Engineer: Which surface does this minibinder cover? The target is a C2 domain-containing protein from Pentapetalae.

Target sequence: MDSPSSGGGGGFGSSPKEAPKSSSLMDSLLGLLRIRVKRGVNLAVRDVRSSDPYVVIKMAKQKLKTRVIKKDVNPQWNEDLTLSISDPDLPIKLTVYDHDTFSKDDKMGDAEFYIKGFVEAMRMDLHGLPAGTVVTREQPSRQNCLAEESCITWTDGKISQDLCLRLRNVECGEVELSLHWIDLPGSKGL

Starting binder, 64 residues: EENIELLKELLEELKAGKLGIENIADALEYALQIFDSIDDDDDDDDEEDEAYQAFLDALESLLE

Computed backbone of the complex, before any changes:
Amino acid sequence: MDSPSSGGGGGFGSSPKEAPKSSSLMDSLLGLLRIRVKRGVNLAVRDVRSSDPYVVIKMAKQKLKTRVIKKDVNPQWNEDLTLSISDPDLPIKLTVYDHDTFSKDDKMGDAEFYIKGFVEAMRMDLHGLPAGTVVTREQPSRQNCLAEESCITWTDGKISQDLCLRLRNVECGEVELSLHWIDLPGSKGL
Amino acid sequence: EENIELLKELLEELKAGKLGIENIADALEYALQIFDSIDDDDDDDDEEDEAYQAFLDALESLLE
Repeated sequence: MDSPSSGGGGGFGSSPKEAPKSSSLMDSLLGLLRIRVKRGVNLAVRDVRSSDPYVVIKMAKQKLKTRVIKKDVNPQWNEDLTLSISDPDLPIKLTVYDHDTFSKDDKMGDAEFYIKGFVEAMRMDLHGLPAGTVVTREQPSRQNCLAEESCITWTDGKISQDLCLRLRNVECGEVELSLHWIDLPGSKGL
Repeated sequence: EENIELLKELLEELKAGKLGIENIADALEYALQIFDSIDDDDDDDDEEDEAYQAFLDALESLLE
């Protein structure tokens, strides 16, 4: 009847585990944000006969853009753009441009959004909730660019958010997006 | 231009599964250092941003 306890003298050894010589950039990284730029809706006409829209997304130094879709004010990009996220409190800025081969590209409006609600939902303990549960509903207000209610949804261990943004500084137009999160091994994490 | 080529080489190594850097986190840290050292030239050529975008897209696909 020997007890299998092997003596508990193990808990107090110090471990000199310090020399992470990694860059400060990786130490501050939370993960990757996938933005699907789904489509534009009723975008403004620029230049005489056409709009050839593309979307530029900026966050801090990062600048991402979709392909150009020719002659379409309801373009369906369905294109994924990926941001690395270190400071989730910074705004994500979106601008729609009209590409013109012979002159500089004109703006077709802009918007911005924040991912604070999305990140907060990612940090919740949602284990066990049914797929499709709406965790948070964000409402249009004067302080945001939402054209309609935006739902943050839990599905199969993942959070997603749908956004419809009304463009500013333009007579019309909306852009529809969705957000997903990709955990990054070796980063700080959420 | 030279930073673009470094990013493209890193992307190819990532896709091949054999990097001189040991793991995915080290590869991303290297890509971030390359991107952080890029000054925005004013010739309106977004090749550096596109190369970085392609690297992140490939990394995200591998992690999903």

Analyst: The site spans several strands, nearby loops and a helical stretch, mixing hydrophobic and basic side chains. Every structure and outcome here is computed rather than measured.

Engineer: What does methionine in place of binder Leu28 do?

Analyst: It brings a large predicted gain and becomes the template, the design that further swaps build on. The starting binder has no reliable placement, whereas Met28 nestles against target Met26, Leu29 and Leu184. Its flexible chain probably suits this hydrophobic patch.

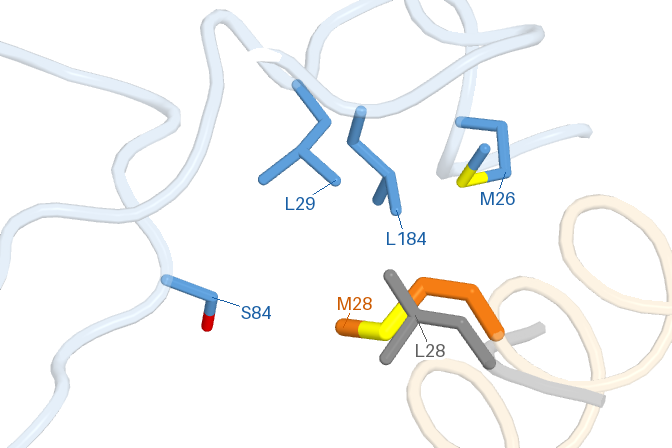
Methionine (orange) in place of binder Leu28 (gray), with target Met26, Leu29 and Leu184 (blue). Here and below, any dashes link polar atoms that lie close in one sampled model; some don't hold up in repeat predictions, and the text doesn't count them.

Engineer: And glutamine in place of Glu64?

Analyst: Predicted binding is about the same, so the template stays. The salt bridge to target Arg34 goes, as do binder Glu60's contacts with target Arg34 and Thr82, suggesting these add little.

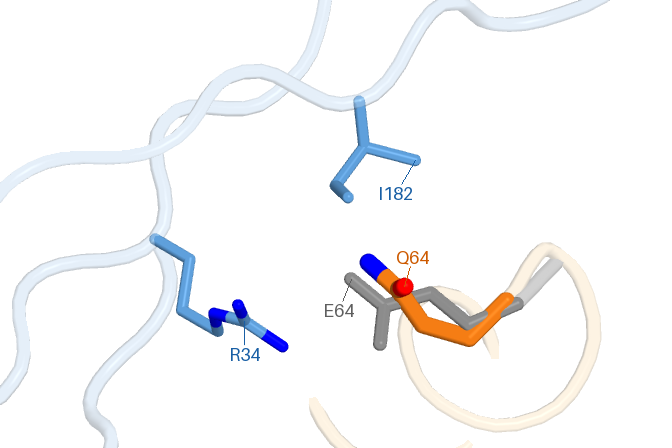
Glutamine in place of Glu64, with target Arg34 and Ile182.

Engineer: Valine in place of Glu29?

Analyst: The calculation strongly disfavors it. Glutamate hydrogen-bonds to target Ser24 and the backbone of Leu25 and Met26; valine merely rests against target Ser22 and Met26. Binder Leu32 and Glu60 also lose contacts. Valine's branched shape, poorly suited to helices, may unsettle the binder's second helix.

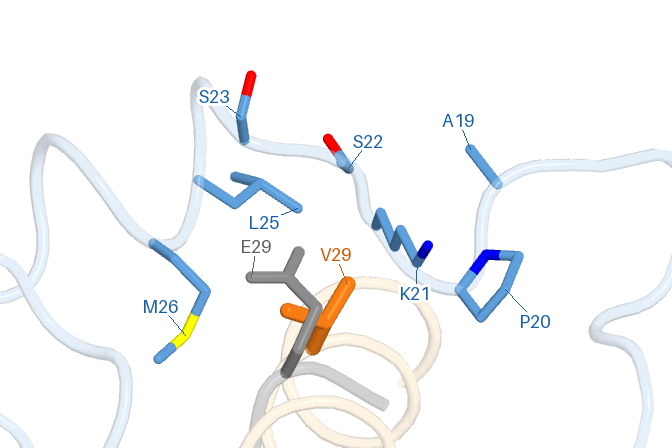
Valine in place of Glu29, with target Ser22, Leu25 and Met26.

Engineer: What about leucine in place of Glu2, with valine in place of Glu60?

Analyst: This variant comes out ahead in the prediction, and both swaps carry forward. Position 2 has no lasting target contact either way. Val60 keeps target Ile182 but gives up glutamate's links to target Arg34 and Thr82. A nonpolar neighbor may suit that isoleucine, though neither swap can be credited alone.

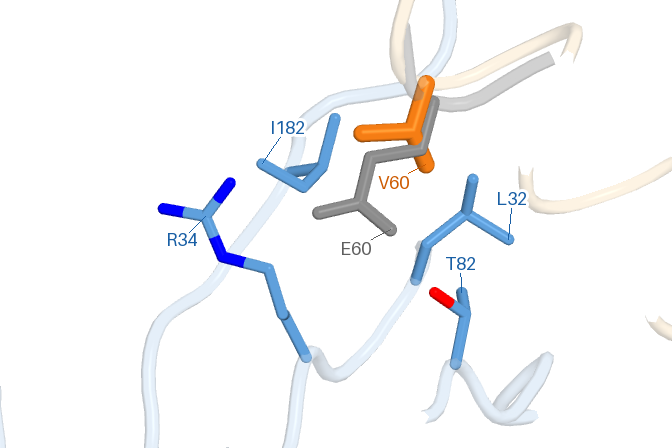
Valine in place of Glu60, with target Arg34, Thr82 and Ile182.

Engineer: Glutamine in place of Glu13?

Analyst: The predicted effect is neutral, and Glu13 stays. Neither side chain steadily engages the target.

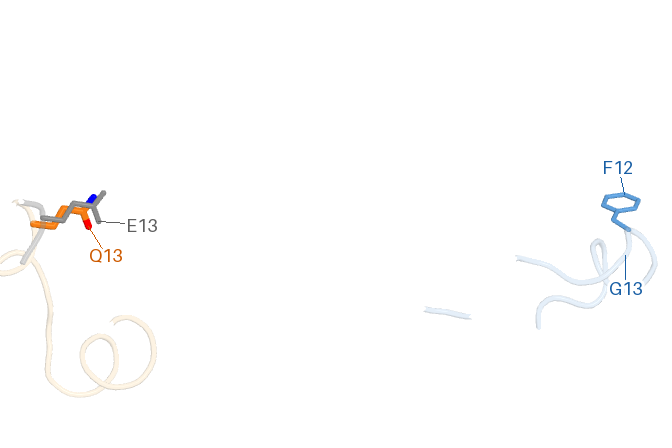
Glutamine in place of Glu13, with target Phe12 and Gly13.

Engineer: Methionine in place of Leu6, plus glutamate in place of Gln33?

Analyst: Predicted binding is stronger, making this the template. Position 6 holds no steady contact, position 33 only grazes target Leu25 before and after, and binder Glu29 loses some contact with target Ser24 and Leu25. The contacts don't explain the gain.

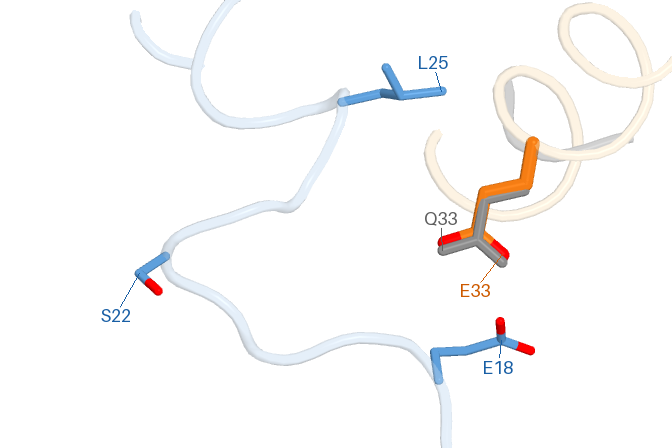
Glutamate in place of Gln33, with target Glu18, Ser22 and Leu25.

Engineer: Tyrosine in place of Asp49, and tryptophan in place of Gln53?

Analyst: That is a predicted loss. Tyr49 trades packing against target Lys63 for a hydrogen bond to its backbone. Trp53 lies against target Gln62 and Leu64, without glutamine's bond to the target Lys65 backbone. The binder shifts, and its Asp46 loses a salt bridge to target Lys63, so the two rings may be too bulky together.

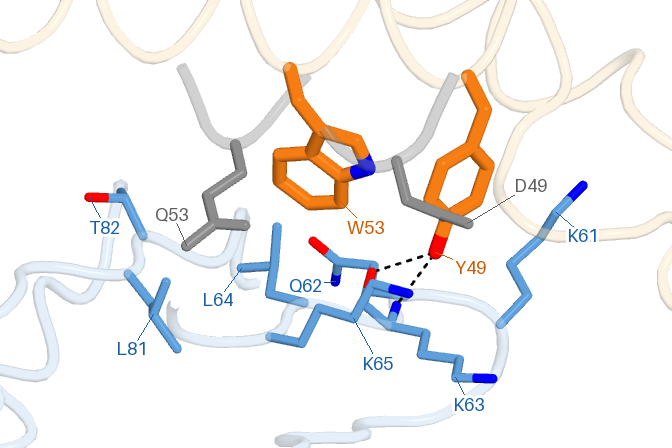
Tyrosine in place of Asp49 and tryptophan in place of Gln53, with target Gln62 through Lys65.

Engineer: Histidine in place of Asp36?

Analyst: The prediction hardly moves, and the template stands. Both residues touch target Leu25; the backbone hydrogen bond to target Lys61 disappears at little apparent cost.

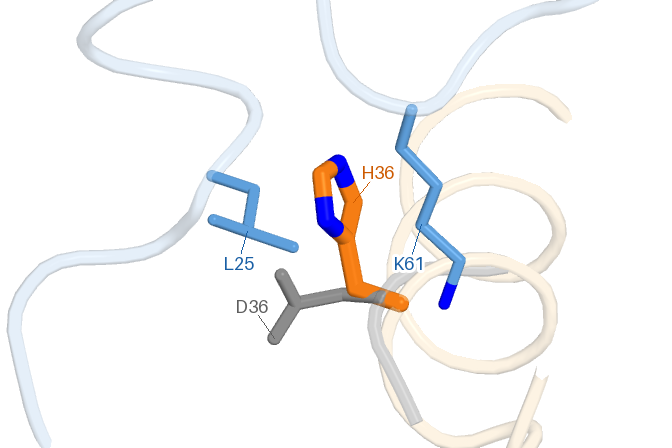
Histidine in place of Asp36, with target Leu25 and Lys61.

Engineer: How about asparagine in place of Asp49, with glycine in place of Gln53?

Analyst: They finish level in the prediction and aren't kept. Asn49 still meets target Lys63 and adds a hydrogen bond to its backbone. Gly53 scarcely reaches target Leu64 and drops the bond to target Lys65. Either glutamine's contacts are dispensable or asparagine compensates.

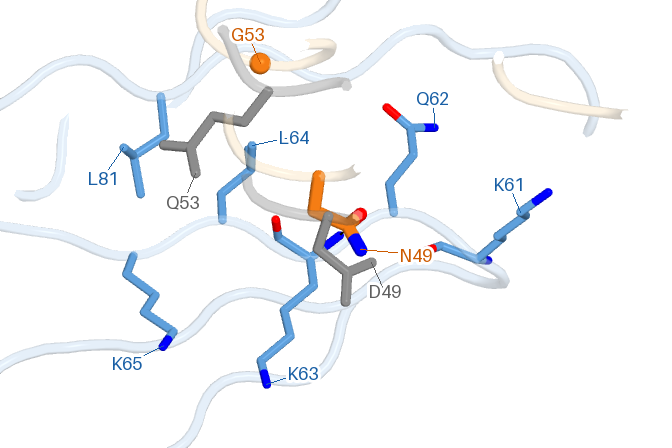
Asparagine in place of Asp49 and glycine in place of Gln53, with target Lys63, Leu64 and Lys65.

Engineer: Isoleucine in place of Leu32, and asparagine in place of Phe35?

Analyst: Predicted binding is much weaker. Ile32 keeps target Leu25 but exchanges target Met26 for Leu29. Asn35 hydrogen-bonds to the target's backbone at Lys61, but the ring's packing against target Lys61 and Gln62 is gone. Binder Asp36 and Ile38 lose contacts too. Poorer hydrophobic fit is plausible, from either swap or both.

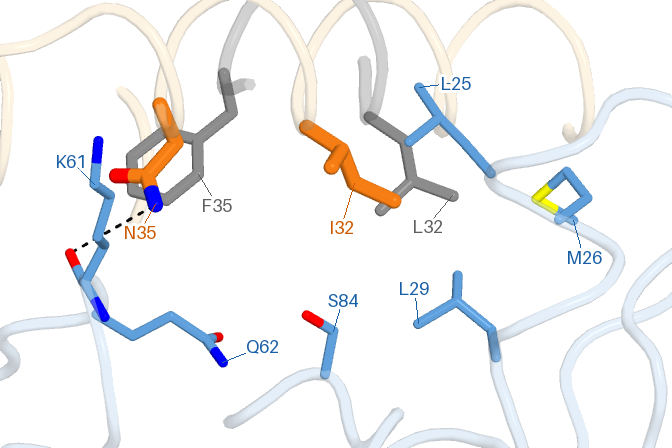
Isoleucine in place of Leu32 and asparagine in place of Phe35, with target Leu25, Met26, Lys61 and Gln62.

Engineer: Tyrosine in place of Met28, with methionine in place of Leu63?

Analyst: The predicted effect is strongly negative. Tyr28 retains methionine's partners and adds a hydrogen bond to target Ser84, while Met63 leaves target Ile182 and Pro185 for Leu184. Binder Leu32, Asp40 and Tyr52 all lose packing. The new shapes may disturb the wider fit despite the added bond.

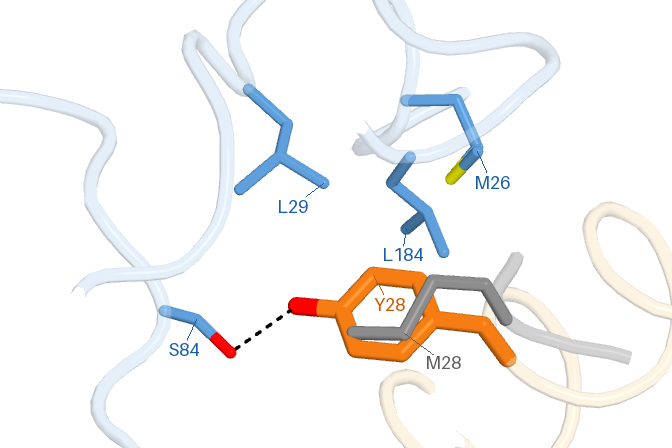
Tyrosine in place of Met28, with target Met26, Leu29, Ser84 and Leu184.

Engineer: Arginine in place of Glu29, and phenylalanine in place of Glu64?

Analyst: The calculation shows no real preference, so both glutamates stay. Arg29 keeps target Met26 without bonding to Ser24, and Phe64 exchanges the bridge to target Arg34 for contact with target Ile182. Losing the serine bond therefore seems insufficient to explain valine's earlier result.

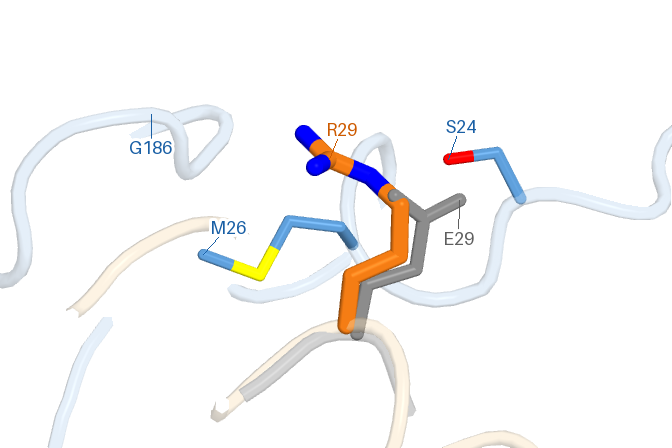
Arginine in place of Glu29, with target Ser24, Met26 and Gly186.

Engineer: Tryptophan in place of Asp40, plus leucine in place of Gln53?

Analyst: This variant falls far behind in the prediction. Trp40 lies against target Lys61, as aspartate does. Leu53 touches target Lys63 and Leu64 but forfeits the bond to target Lys65. Binder Ile38 and Asp49 lose their links to target Lys61 and Lys63, respectively. Tryptophan may distort the binder's loop, but the swaps can't be separated.

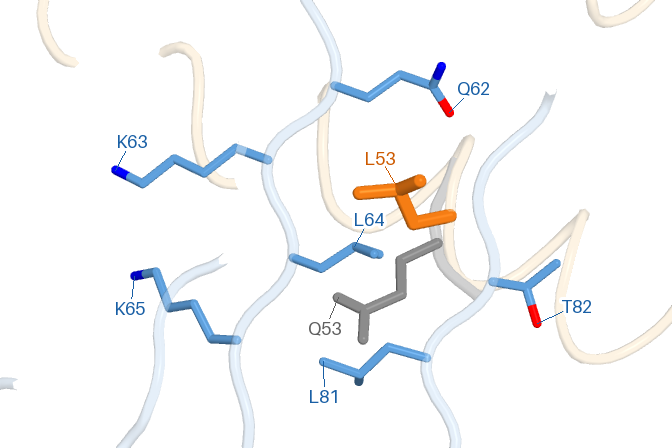
Leucine in place of Gln53, with target Lys63, Leu64 and Lys65.

Engineer: Alanine in place of Leu63, and aspartate in place of Glu64?

Analyst: The pair is disfavored by the calculation. Position 63 lets go of target Ile182 and Pro185, and position 64 of target Arg34; new contacts elsewhere don't make up for it. Since other variants shed that salt bridge harmlessly, leucine's packing is the likelier loss.

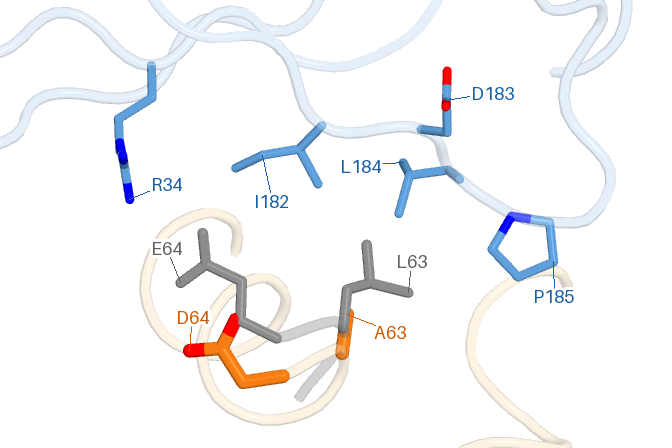
Alanine in place of Leu63 and aspartate in place of Glu64, with target Arg34, Ile182 and Pro185.

Engineer: Proline in place of Asp40, with phenylalanine in place of Asp49?

Analyst: The predicted effect is negative. Pro40 still touches target Lys61, Phe49 reaches that lysine as well as target Lys63, and binder Glu29 gains hydrogen bonds. These contacts leave the loss unexplained.

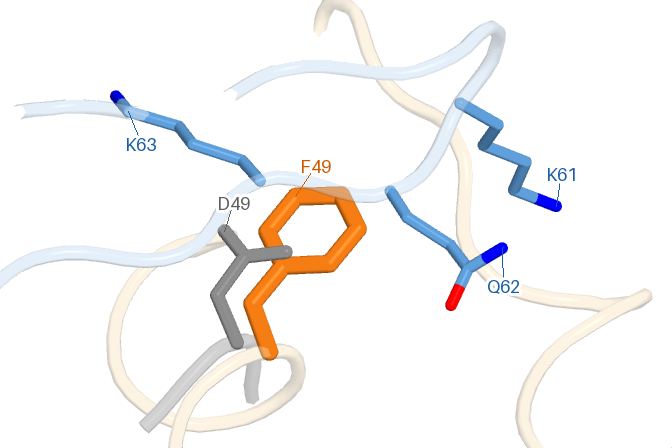
Phenylalanine in place of Asp49, with target Lys61, Gln62 and Lys63.

Engineer: Serine in place of Asp40?

Analyst: Predicted binding is essentially unchanged, and the template holds. Serine loses aspartate's contact with target Lys61, which apparently matters little.

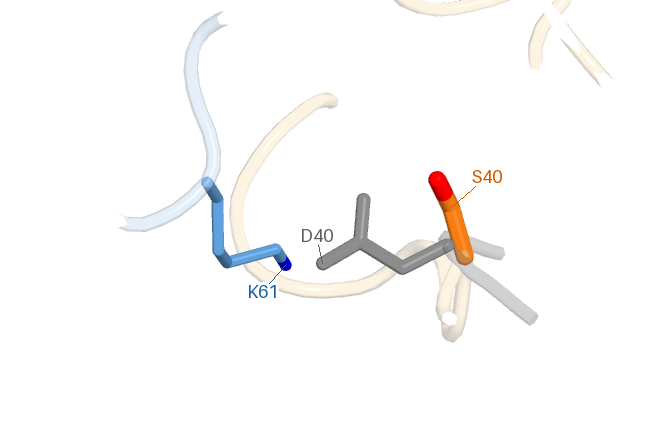
Serine in place of Asp40, with target Lys61.

Engineer: Which design leads overall?

Analyst: The template carrying Leu2, Met6, Met28, Glu33 and Val60 comes out far ahead of the start in the prediction, with a confidently modelled interface.

Final binder: ELNIEMLKELLEELKAGKLGIENIADAMEYALEIFDSIDDDDDDDDEEDEAYQAFLDALVSLLE

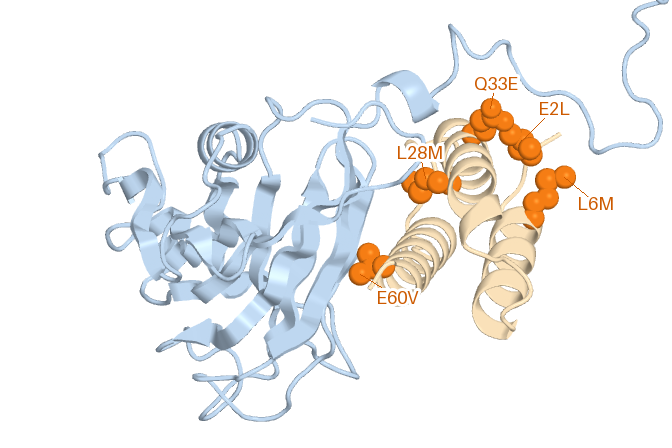
The final complex, with the target pale blue, the binder pale orange and side chains differing from the start as orange spheres.

Engineer: So what does this target want from a binder?

Analyst: The predictions favor well-fitted hydrophobic side chains, most clearly flexible Met28 against target Met26, Leu29 and Leu184. Paired swaps also suggest keeping Leu32 on target Leu25 and Met26, aromatic Phe35 on target Lys61 and Gln62, and Val60 and Leu63 around target Ile182.

Beside these, the favored design is polar: binder Asp46, Asp49 and Gln53 line target Lys63 through Lys65, while position 29 seems to suit a long, charged side chain. Positions 13, 36 and 64 tolerate some change.

The predictions disfavor valine at 29, along with pairs that put rings at 28, 40 or 49, put large hydrophobic residues at 53, or remove Phe35 or Leu63. They appear to reward preserving the fit more than adding a hydrogen bond.